# Design review of a nanobody against a viral TRAM domain-containing protein

The target was a TRAM domain-containing protein from a viral metagenome, possibly a single domain of it, with this sequence: MKGDRIQVRAIRGKEGSIVSRLPDGKIVLFSKIDPLSANIKINDVVEGEIMYDTSKYIVLKPNTIISTTEPILLEGQLHLDADGSAFVNIEENSINEYRGAIEDGKKVRVEI

The starting binder was a 112-residue nanobody (VHH): EVQLVESGGGLVQAGGSLRLSCVASGITSLSPLGAWYRQPPGNERDWVATIFDDDTDYADSVKGRFTVSRDNAKNTLYLQMNSLEPEDTATYYCWDILREIWGQGTLVTVSS

The two are predicted to dock like this:
């Protein structure tokens, strides 16, 4: 909603632009009015105010850039097969927020 | 300083075509989001088209006749206008949503 304050993680968009996404996958674009936007790097956590909230995108005015090395946390359901193998079915909501920051084939640690 | 300069407007007969250009200067790359608006004589400024990466969206009155596109290498936003009607007569503006800057406008006059 316009005027709301949110935190998002900066990710790489198509063609290399720096963007973010909400949990439902909706794209978040960073306003460039304030020079602060030029300091945003991939994986930064950005706190900002929603300037525009359309059906296709949000424009966020950055207020604070928080650089972070915290792990990306994904949610999913653990499935155990009868042969002793296991996998995690990652929820679409949790992965959509980090699209562009996650590569296929990346090795991860699962904590339960 | 970032500036947007529209060009390609002029007088055209109904059924004709024009291609408008919006050249951005003072930046190294276009933002992923660009838009065209128009202001008919004596009326308010109306949204025409928006482009975000590969996604385009159009006002109902121009859908199927106008195509928005962009060339990142030239920092240029385009509006291809086909099957022009007298109701399309307006000053056309490009709009950089993320920087909140307008171009100066280019006049399109469609004669019957």
């Amino acid at each position: 909603m316009k005027g709301d304050r949110i935190q998002v993680r900066a990710i790489r968009g198509k063609e290399g632009s720096i963007v973010s996404r909400l949990p439902d996958g909706k794209i978040v674009l960073f306003s460039k009015i304030d020079p602060l936007s030029a300091n945003i790097k991939i994986n930064d956590v950005v706190e900002g105010e929603i300037m525009y909230d359309t059906s296709k995108y949000i424009v966020l005015k950055p207020n604070t850039i928080i650089s972070t090395t915290e792990p990306i946390l994904l949610e999913g359901q653990l499935h155990l097969d009868a042969d002793g193998s296991a996998f995690v079915n990652i929820e679409e909501n949790s992965i959509n927020e980090y699209r562009g920051a996650i590569e296929d084939g990346k090795k991860v640690r699962v904590e339960i | 300083e970032v500036q947007l300069v529209e060009s390609g407007g002029g007088l055209v007969q109904a059924g004709g075509s024009l291609r408008l250009s919006c050249v951005a200067s003072g930046i190294t790359s276009l933002s992923p989001l660009g838009a065209w608006y128009r202001q008919p004589p004596g009326n308010e400024r109306d949204w025409v088209a928006t482009i975000f990466d590969d996604d385009t969206d159009y006002a109902d009155s121009v859908k199927g006749r106008f195509t928005v596109s962009r060339d990142n290498a030239k920092n240029t936003l385009y509006l291809q206008m086909n099957s022009l009607e007298p109701e399309d007569t307006a000053t056309y503006y490009c709009w950089d949503i993320l920087r909140e800057i307008w171009g100066q406008g280019t006049l399109v006059t469609v004669s019957s």

The site lay across target strands carrying V19, I27, L29, Y52 and V59, with I33 and Y57 contributed by loops. Alongside these nonpolar and aromatic side chains, the target offered polar S17 and S31, basic K14, K32 and K56, and acidic E15. The starting nanobody met the site with all three CDRs and with framework residue N72, which hydrogen-bonded to target E15.

All structures were computational predictions, and each outcome was judged from the modelled interface rather than measured. Numbering is sequential along each chain and follows no antibody scheme. Target residues are marked as such, and all others belong to the binder. Each variant was built on and compared with the best design up to that point, called the working design.

Variant 1. The mutations were S31→D in CDR1, F52→S in CDR2 and L98→Q in CDR3. Binder S31 had grazed target K32, and F52 had rested on target I27 and L29. L98 had lain against target L29, K32 and V59, with backbone hydrogen bonds to target S31 and K32. The variant ranked about level, and the starting design was retained. S52 had no steady contact, while Q98 lost target V59 but hydrogen-bonded to the backbone of target F30. Salt bridges appeared from D31, D54 and D55 to target K32, R21 and K56, respectively, and may have offset the lost packing.

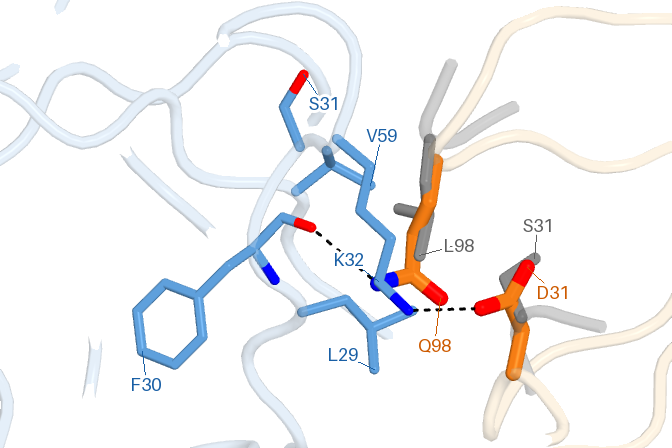
L98→Q and S31→D are shown near target L29, F30, K32 and V59, with old side chains in gray, new ones in orange and target residues in blue. Dashes in these pictures mark polar contacts in a single prediction; the discussion ignores those that don't recur across predictions.

Variant 2. L33→F in CDR1 came with D57→P in CDR2 and E100→Q in CDR3. L33 had packed against target L29 and Y57, D57 had brushed target K56, and E100 had touched target I33 while hydrogen-bonding to target Y52. This combination ranked lower. No reliable binding pose emerged, so contacts could not explain the drop, though a bulky ring at 33 or a backbone-restricting proline at 57 could have disturbed the fit.

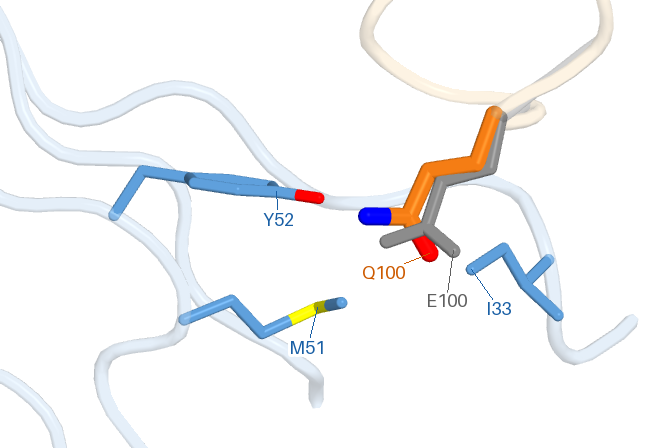
E100→Q is shown near target I33, M51 and Y52, with the variant laid onto the earlier design's pose.

Variant 3. L33→N, D53→K and D57→E were made together. L33 had sat on target L29 and Y57, D53 in CDR2 had leaned on target K14 near the like-charged target E15, and D57 had just reached target K56. The result ranked below the starting design and could not be placed on the target with confidence. A polar asparagine may have suited the nonpolar patch poorly, but its effect was not isolated.

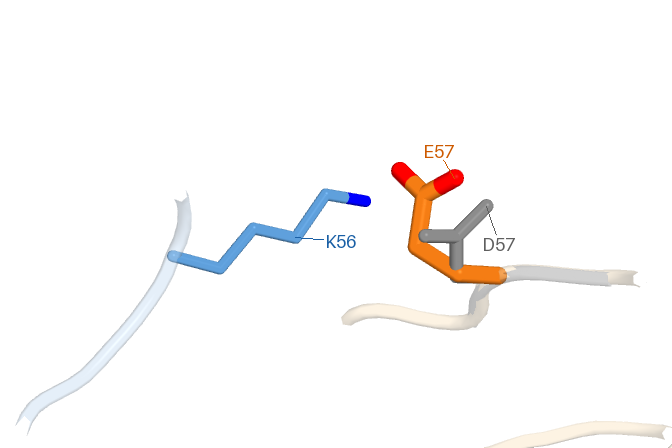
D57→E is shown beside target K56, with the variant superimposed on the earlier design's pose.

Variant 4. D53→W was paired with E100→N. The aspartate had contacted target K14 close to target E15, and the glutamate had engaged target I33 and Y52. The pair ranked higher and became the working design. W53 packed against target K14, V19 and I27, while N100 kept target I33 without the hydrogen bond to target Y52. Elsewhere, F52 gained target Y57, and D55 formed a salt bridge with target K56. The indole plausibly helped by covering nonpolar surface and removing an acid from beside another acid, although the two mutations were not separated here.

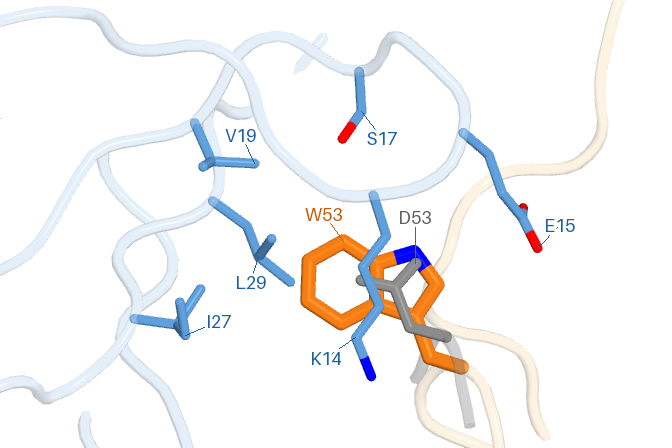
D53→W is shown with target K14, E15, V19 and I27.

Variant 5. The single mutation W53→T replaced the ring lying across target K14, V19 and I27. It ranked far lower, and the prediction gave no dependable pose. Since nothing else changed, this showed that the working design relied on W53. Threonine was probably too short to span the same stretch of target strands.

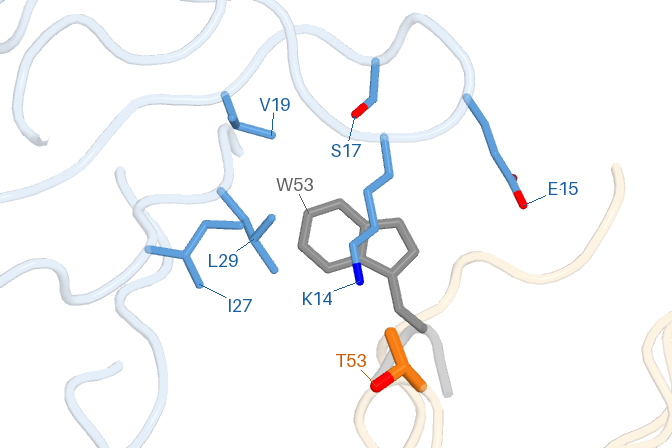
W53→T is shown against target K14, V19 and I27.

Variant 6. Two CDR3 positions changed, I97→L and R99→L. I97 had packed against target Y52, and R99 had lain along target K32 despite their shared positive charge. The ranking fell sharply, and the pose became uncertain. Any benefit from removing the charge repulsion was evidently outweighed, perhaps by the loss of isoleucine's shape or arginine's reach.

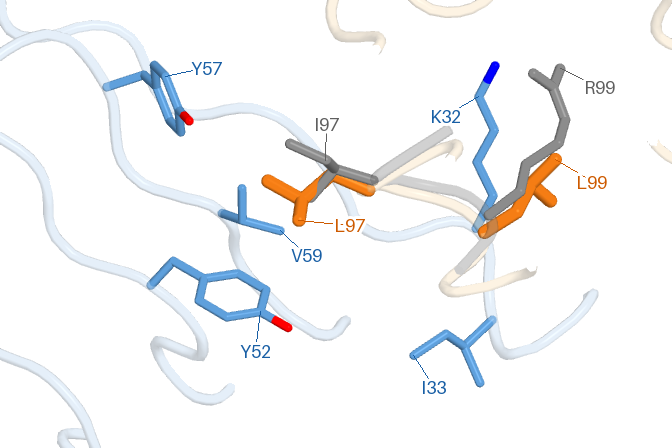
R99→L and I97→L are shown near target K32, I33 and Y52.

Variant 7. This variant combined L33→P, F52→W and D57→N. L33 and F52 had shared target L29 and Y57, F52 had also reached target I27, and D57 had skimmed target K56. It ranked lower than the working design. P33 retained only target L29 and W52 only target Y57, while N57 hydrogen-bonded to target K56. Thinner packing at 33 and 52 was a likely cost, even though W53 picked up target L29 and L98 picked up target K32.

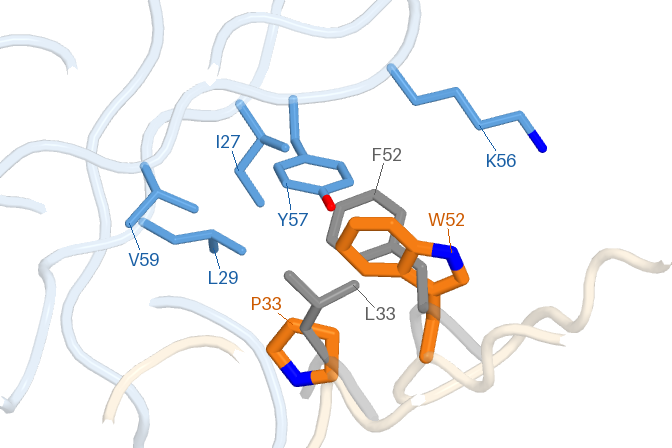
F52→W and L33→P are shown with target I27, L29 and Y57.

Variant 8. D55→Q neutralized a CDR2 residue that had packed against target K56 and formed a salt bridge with it. The ranking was essentially unchanged, and the working design stayed as it was. Q55 made only glancing contact with the lysine. This salt bridge therefore seemed to contribute little, as often happens when water competes for both charges.

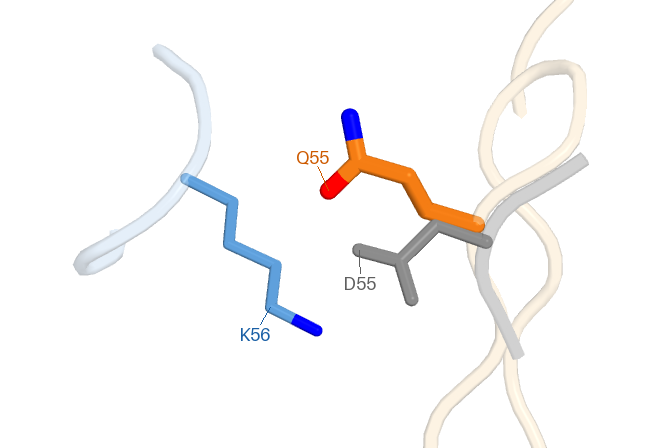
D55→Q is shown next to target K56.

Variant 9. T56→V and D57→N in CDR2 accompanied L98→K. The first two residues had scarcely touched target K56, whereas L98 had packed against target L29 and V59 and shared a backbone hydrogen bond with target K32. The variant ranked much lower and yielded no trustworthy pose. Placing a charge against nonpolar side chains was a plausible cause, but the CDR2 mutations could not be excluded.

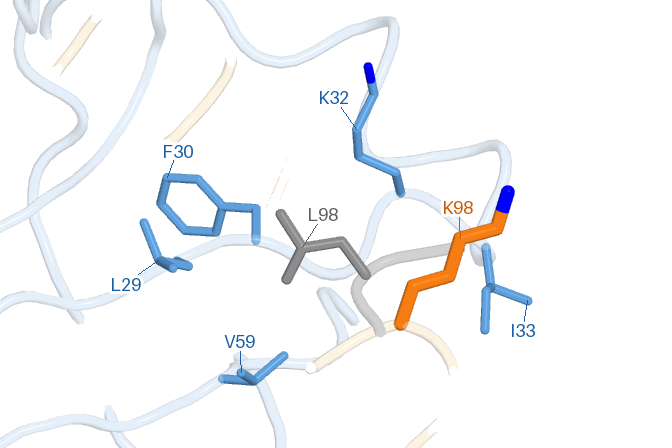
L98→K is shown among target L29, F30, K32 and V59.

Variant 10. W53→D restored the starting aspartate, together with R99→Y. W53 had covered target K14, V19 and I27, and R99 had rested against target K32. These mutations ranked lower. Y99 kept the contact with target K32, but D53 only grazed target K14. F52 also lost target Y57, D55 stopped packing against target K56, and framework R70 lost a salt bridge to target E15. The pattern suggested that CDR2 sat less snugly without tryptophan, consistent with variant 5.

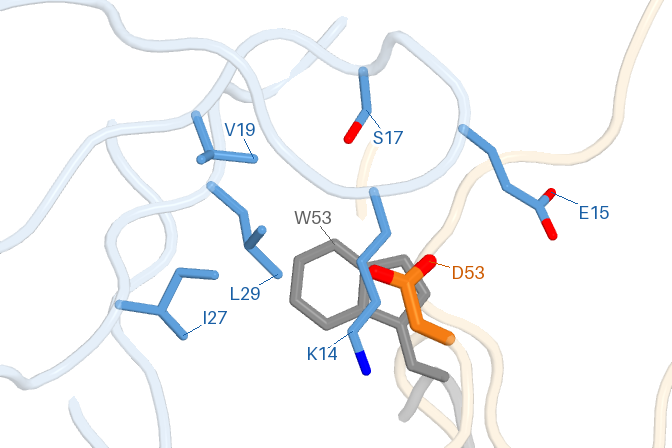
W53→D is shown near target K14, E15, V19 and I27.

Variant 11. P32→V and G34→L in CDR1 were joined by D55→E. P32 had lightly touched target L29, G34 had made no steady contact, and D55 had paired with target K56. The variant ranked higher, and all three mutations were carried forward. V32 packed against target L29, L34 remained without steady contact, and E55 hardly reached target K56. N72 also lost its hydrogen bond to target E15. Better packing at 32 or firmer internal support from L34 may have helped, but the contacts did not clearly account for the gain.

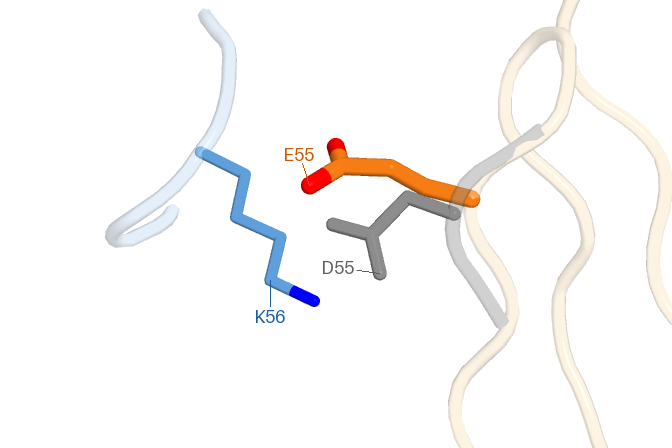
D55→E is shown beside target K56.

Variant 12. F52→L alone replaced the aromatic ring that had contacted target I27, L29 and Y57. It ranked far higher and became the working design. L52 kept target L29 and Y57 while giving up target I27, and V32 eased away from target L29. Neighboring W53 gained packing against target E15 and a hydrogen bond to the backbone of target K14. The smaller leucine probably let the tryptophan settle more closely while still filling its own patch.

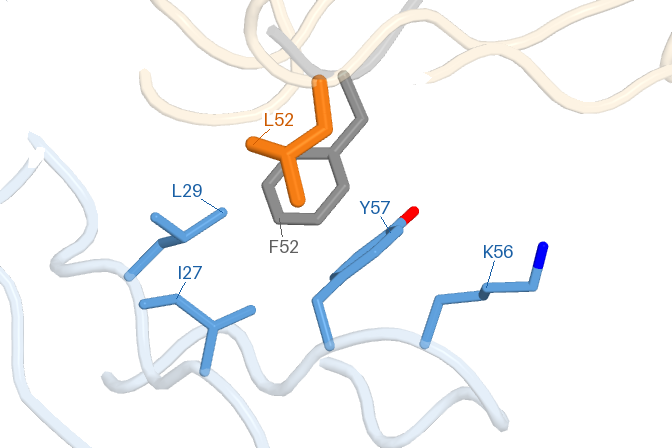
F52→L is shown with target I27, L29, K56 and Y57.

Variant 13. D57→R reversed the charge of a residue that by now formed a salt bridge with target K56. The reversal ranked lower. R57 packed against the lysine but could no longer pair with its charge, and a new salt bridge from R70 to target E15 did not make up the difference. Position 57 appeared to suit an acid better than a base.

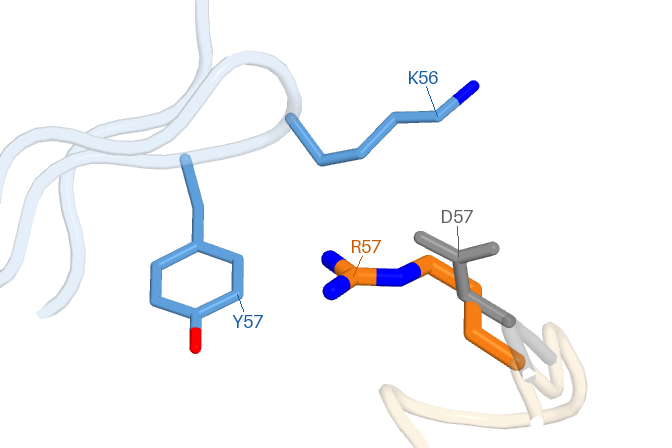
D57→R is shown near target K56 and Y57.

Variant 14. L52→R was combined with R99→M. L52 had sat against target L29 and Y57, and R99 against target K32. This variant ranked far below the working design. Both new side chains kept those partners, but L98 lost its packing against target L29. A charged group at 52 may have been costly on that nonpolar surface and unsettled CDR3, although M99 could also have contributed.

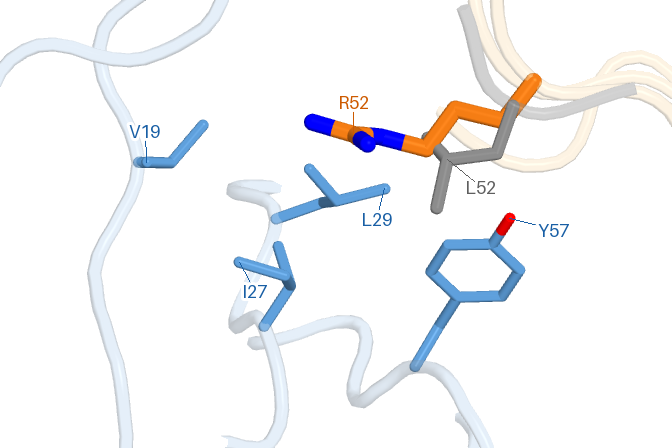
L52→R is shown against target V19, I27, L29 and Y57.

Variant 15. The mutations were V32→T, L52→V and D57→N. V32 had brushed target S17 and L29, L52 had bridged target L29 and Y57, and D57 had paired with target K56. A much lower ranking followed. T32 made the same faint contacts as valine, but V52 no longer packed against target L29, and N57 lost the salt bridge. Either the shorter side chain at 52 or the missing charge at 57 could have driven the decline.

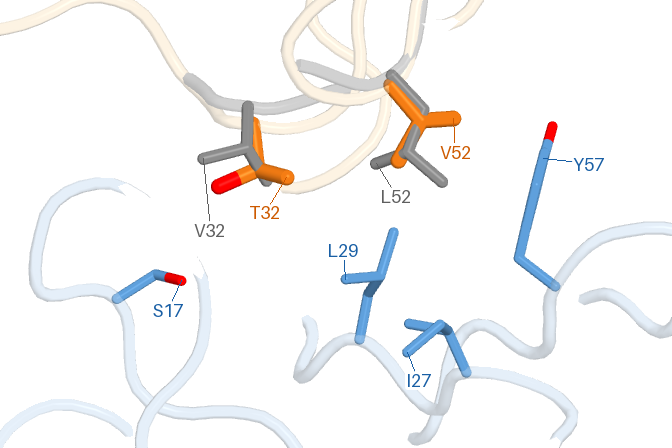
L52→V and V32→T are shown with target S17, I27, L29 and Y57.

Variant 16. L52→I and I97→N altered residues that had packed against target L29 and Y57, and against target Y52, respectively. Together they ranked far lower. N97 still touched target Y52, but I52 lost target L29, as valine had. W53 also lost target E15, and L98 lost its backbone hydrogen bond to target S31, while V32 regained target L29. Branching next to the backbone seemed a poor fit at 52, though neither isoleucine nor valine was tested alone.

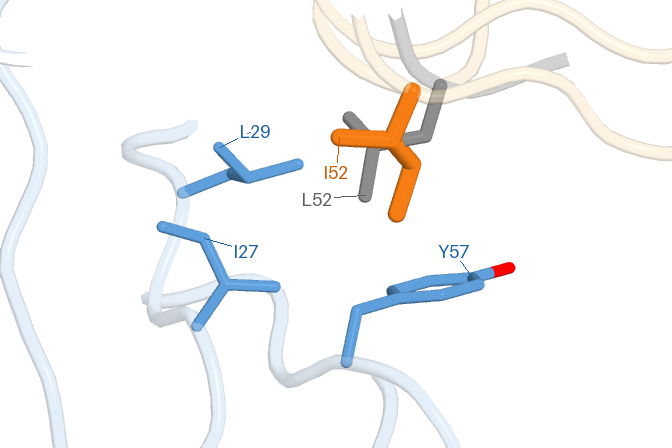
L52→I is shown beside target I27, L29 and Y57.

Variant 17. L52→F and W53→D returned both positions to their starting residues. L52 had contacted target L29 and Y57, while W53 had spread over target G13, K14, E15, V19 and I27 and hydrogen-bonded to the target backbone. The double reversion ranked much lower. F52 regained target I27, but D53 offered only a salt bridge to target K14. D54 lost its own bridge to that lysine, and W95 in CDR3 lost target Y52. An ion pair was apparently a poor substitute for the broad packing of the leucine and tryptophan together.

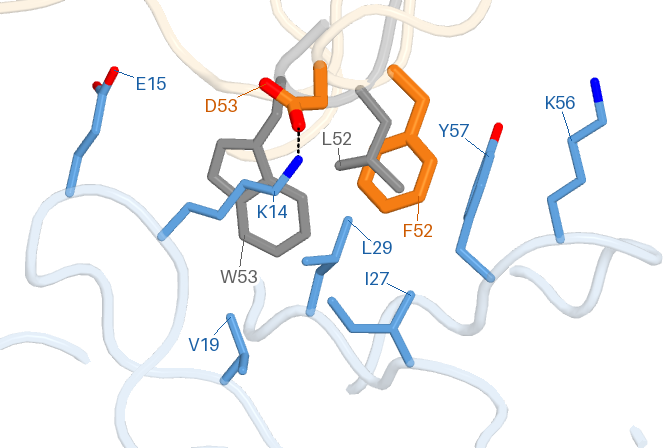
W53→D and L52→F are shown near target K14, E15, V19, I27, L29 and Y57.

Variant 18. L33→W was made with I97→L. L33 had rested on target L29 and Y57, and I97 on target Y52. The ranking dropped steeply, with no well-defined pose to inspect. Tryptophan may have been too large for position 33. However, I97→L had also been present in variant 6, so either mutation could have been responsible.

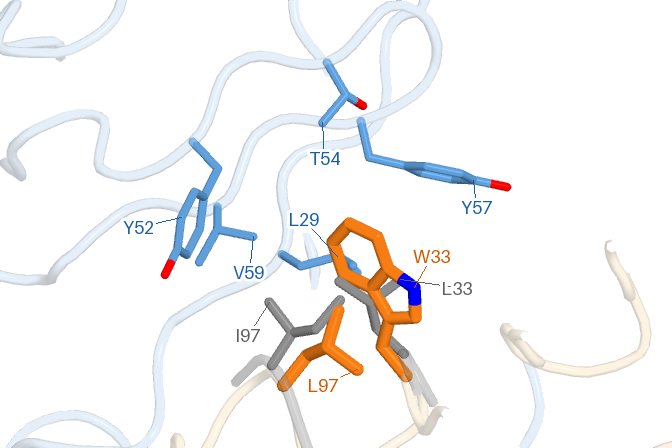
L33→W and I97→L are shown with target L29, Y52, Y57 and V59.

Variant 19. T50→Y and D57→Y in CDR2 were combined with L98→W. T50 had grazed target Y57, and D57 had formed the salt bridge to target K56. L98 had packed against target L29 and V59, with backbone hydrogen bonds to target S31 and K32. The variant ranked far lower, and its placement on the target was unresolved. Three large aromatic side chains may have crowded the interface, in addition to removing the acid at 57.

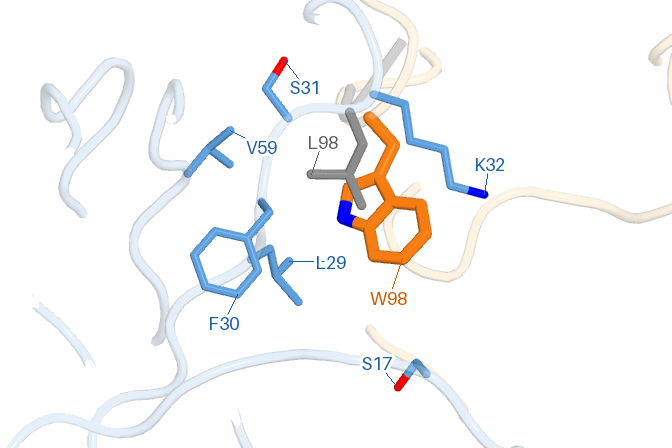
L98→W is shown among target L29, F30, S31, K32 and V59.

The best design overall was variant 12, which carried P32→V, G34→L, F52→L, D53→W, D55→E and E100→N. It ranked far higher than the starting nanobody, and its interface was predicted with confidence.

Its sequence was: EVQLVESGGGLVQAGGSLRLSCVASGITSLSVLLAWYRQPPGNERDWVATILWDETDYADSVKGRFTVSRDNAKNTLYLQMNSLEPEDTATYYCWDILRNIWGQGTLVTVSS

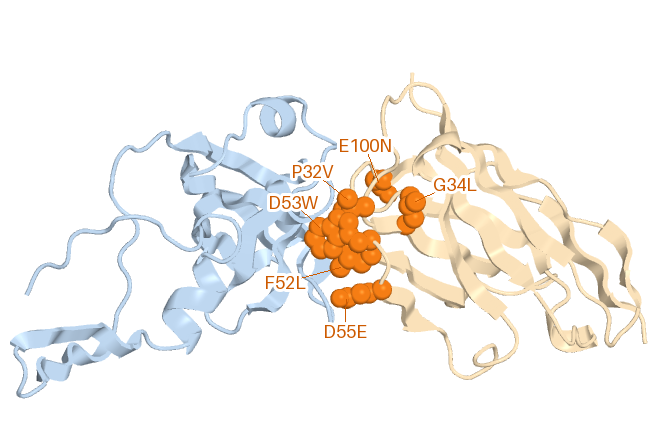
The whole final complex is shown with the target in pale blue, the binder in pale orange and the side chains that differ from the start as orange spheres.

Against this target, the predictions favored closely fitted nonpolar packing flanked by acidic residues. The clearest evidence, from single mutations, concerned CDR2. Position 53 favored tryptophan, broad enough to reach from target G13, K14 and E15 across to target V19 and I27, and able to hydrogen-bond to the target backbone. Position 52 favored leucine against target L29 and Y57, ranking far above phenylalanine. Aspartate at 57, facing target K56, was preferred to arginine, whereas the charge at 55 proved dispensable. D54 supplied a further salt bridge to target K14.

The rest of the modelled interface rested mainly on L33 against target L29 and Y57, W95 and I97 against target Y52, and L98 against target L29 and V59, with its backbone bonded to the adjoining target loop. The predictions supported keeping these residues, with the caution that W95 was never varied and the others changed only in combinations. R99 sat near the like-charged target K32, yet no variant that replaced it ranked higher. The predictions disfavored small residues at 53 and a positive charge at 57. Less directly, they also argued against bulkier, basic or beta-branched side chains at 52, lysine or tryptophan at 98, and the replacements tried at 33 and 97.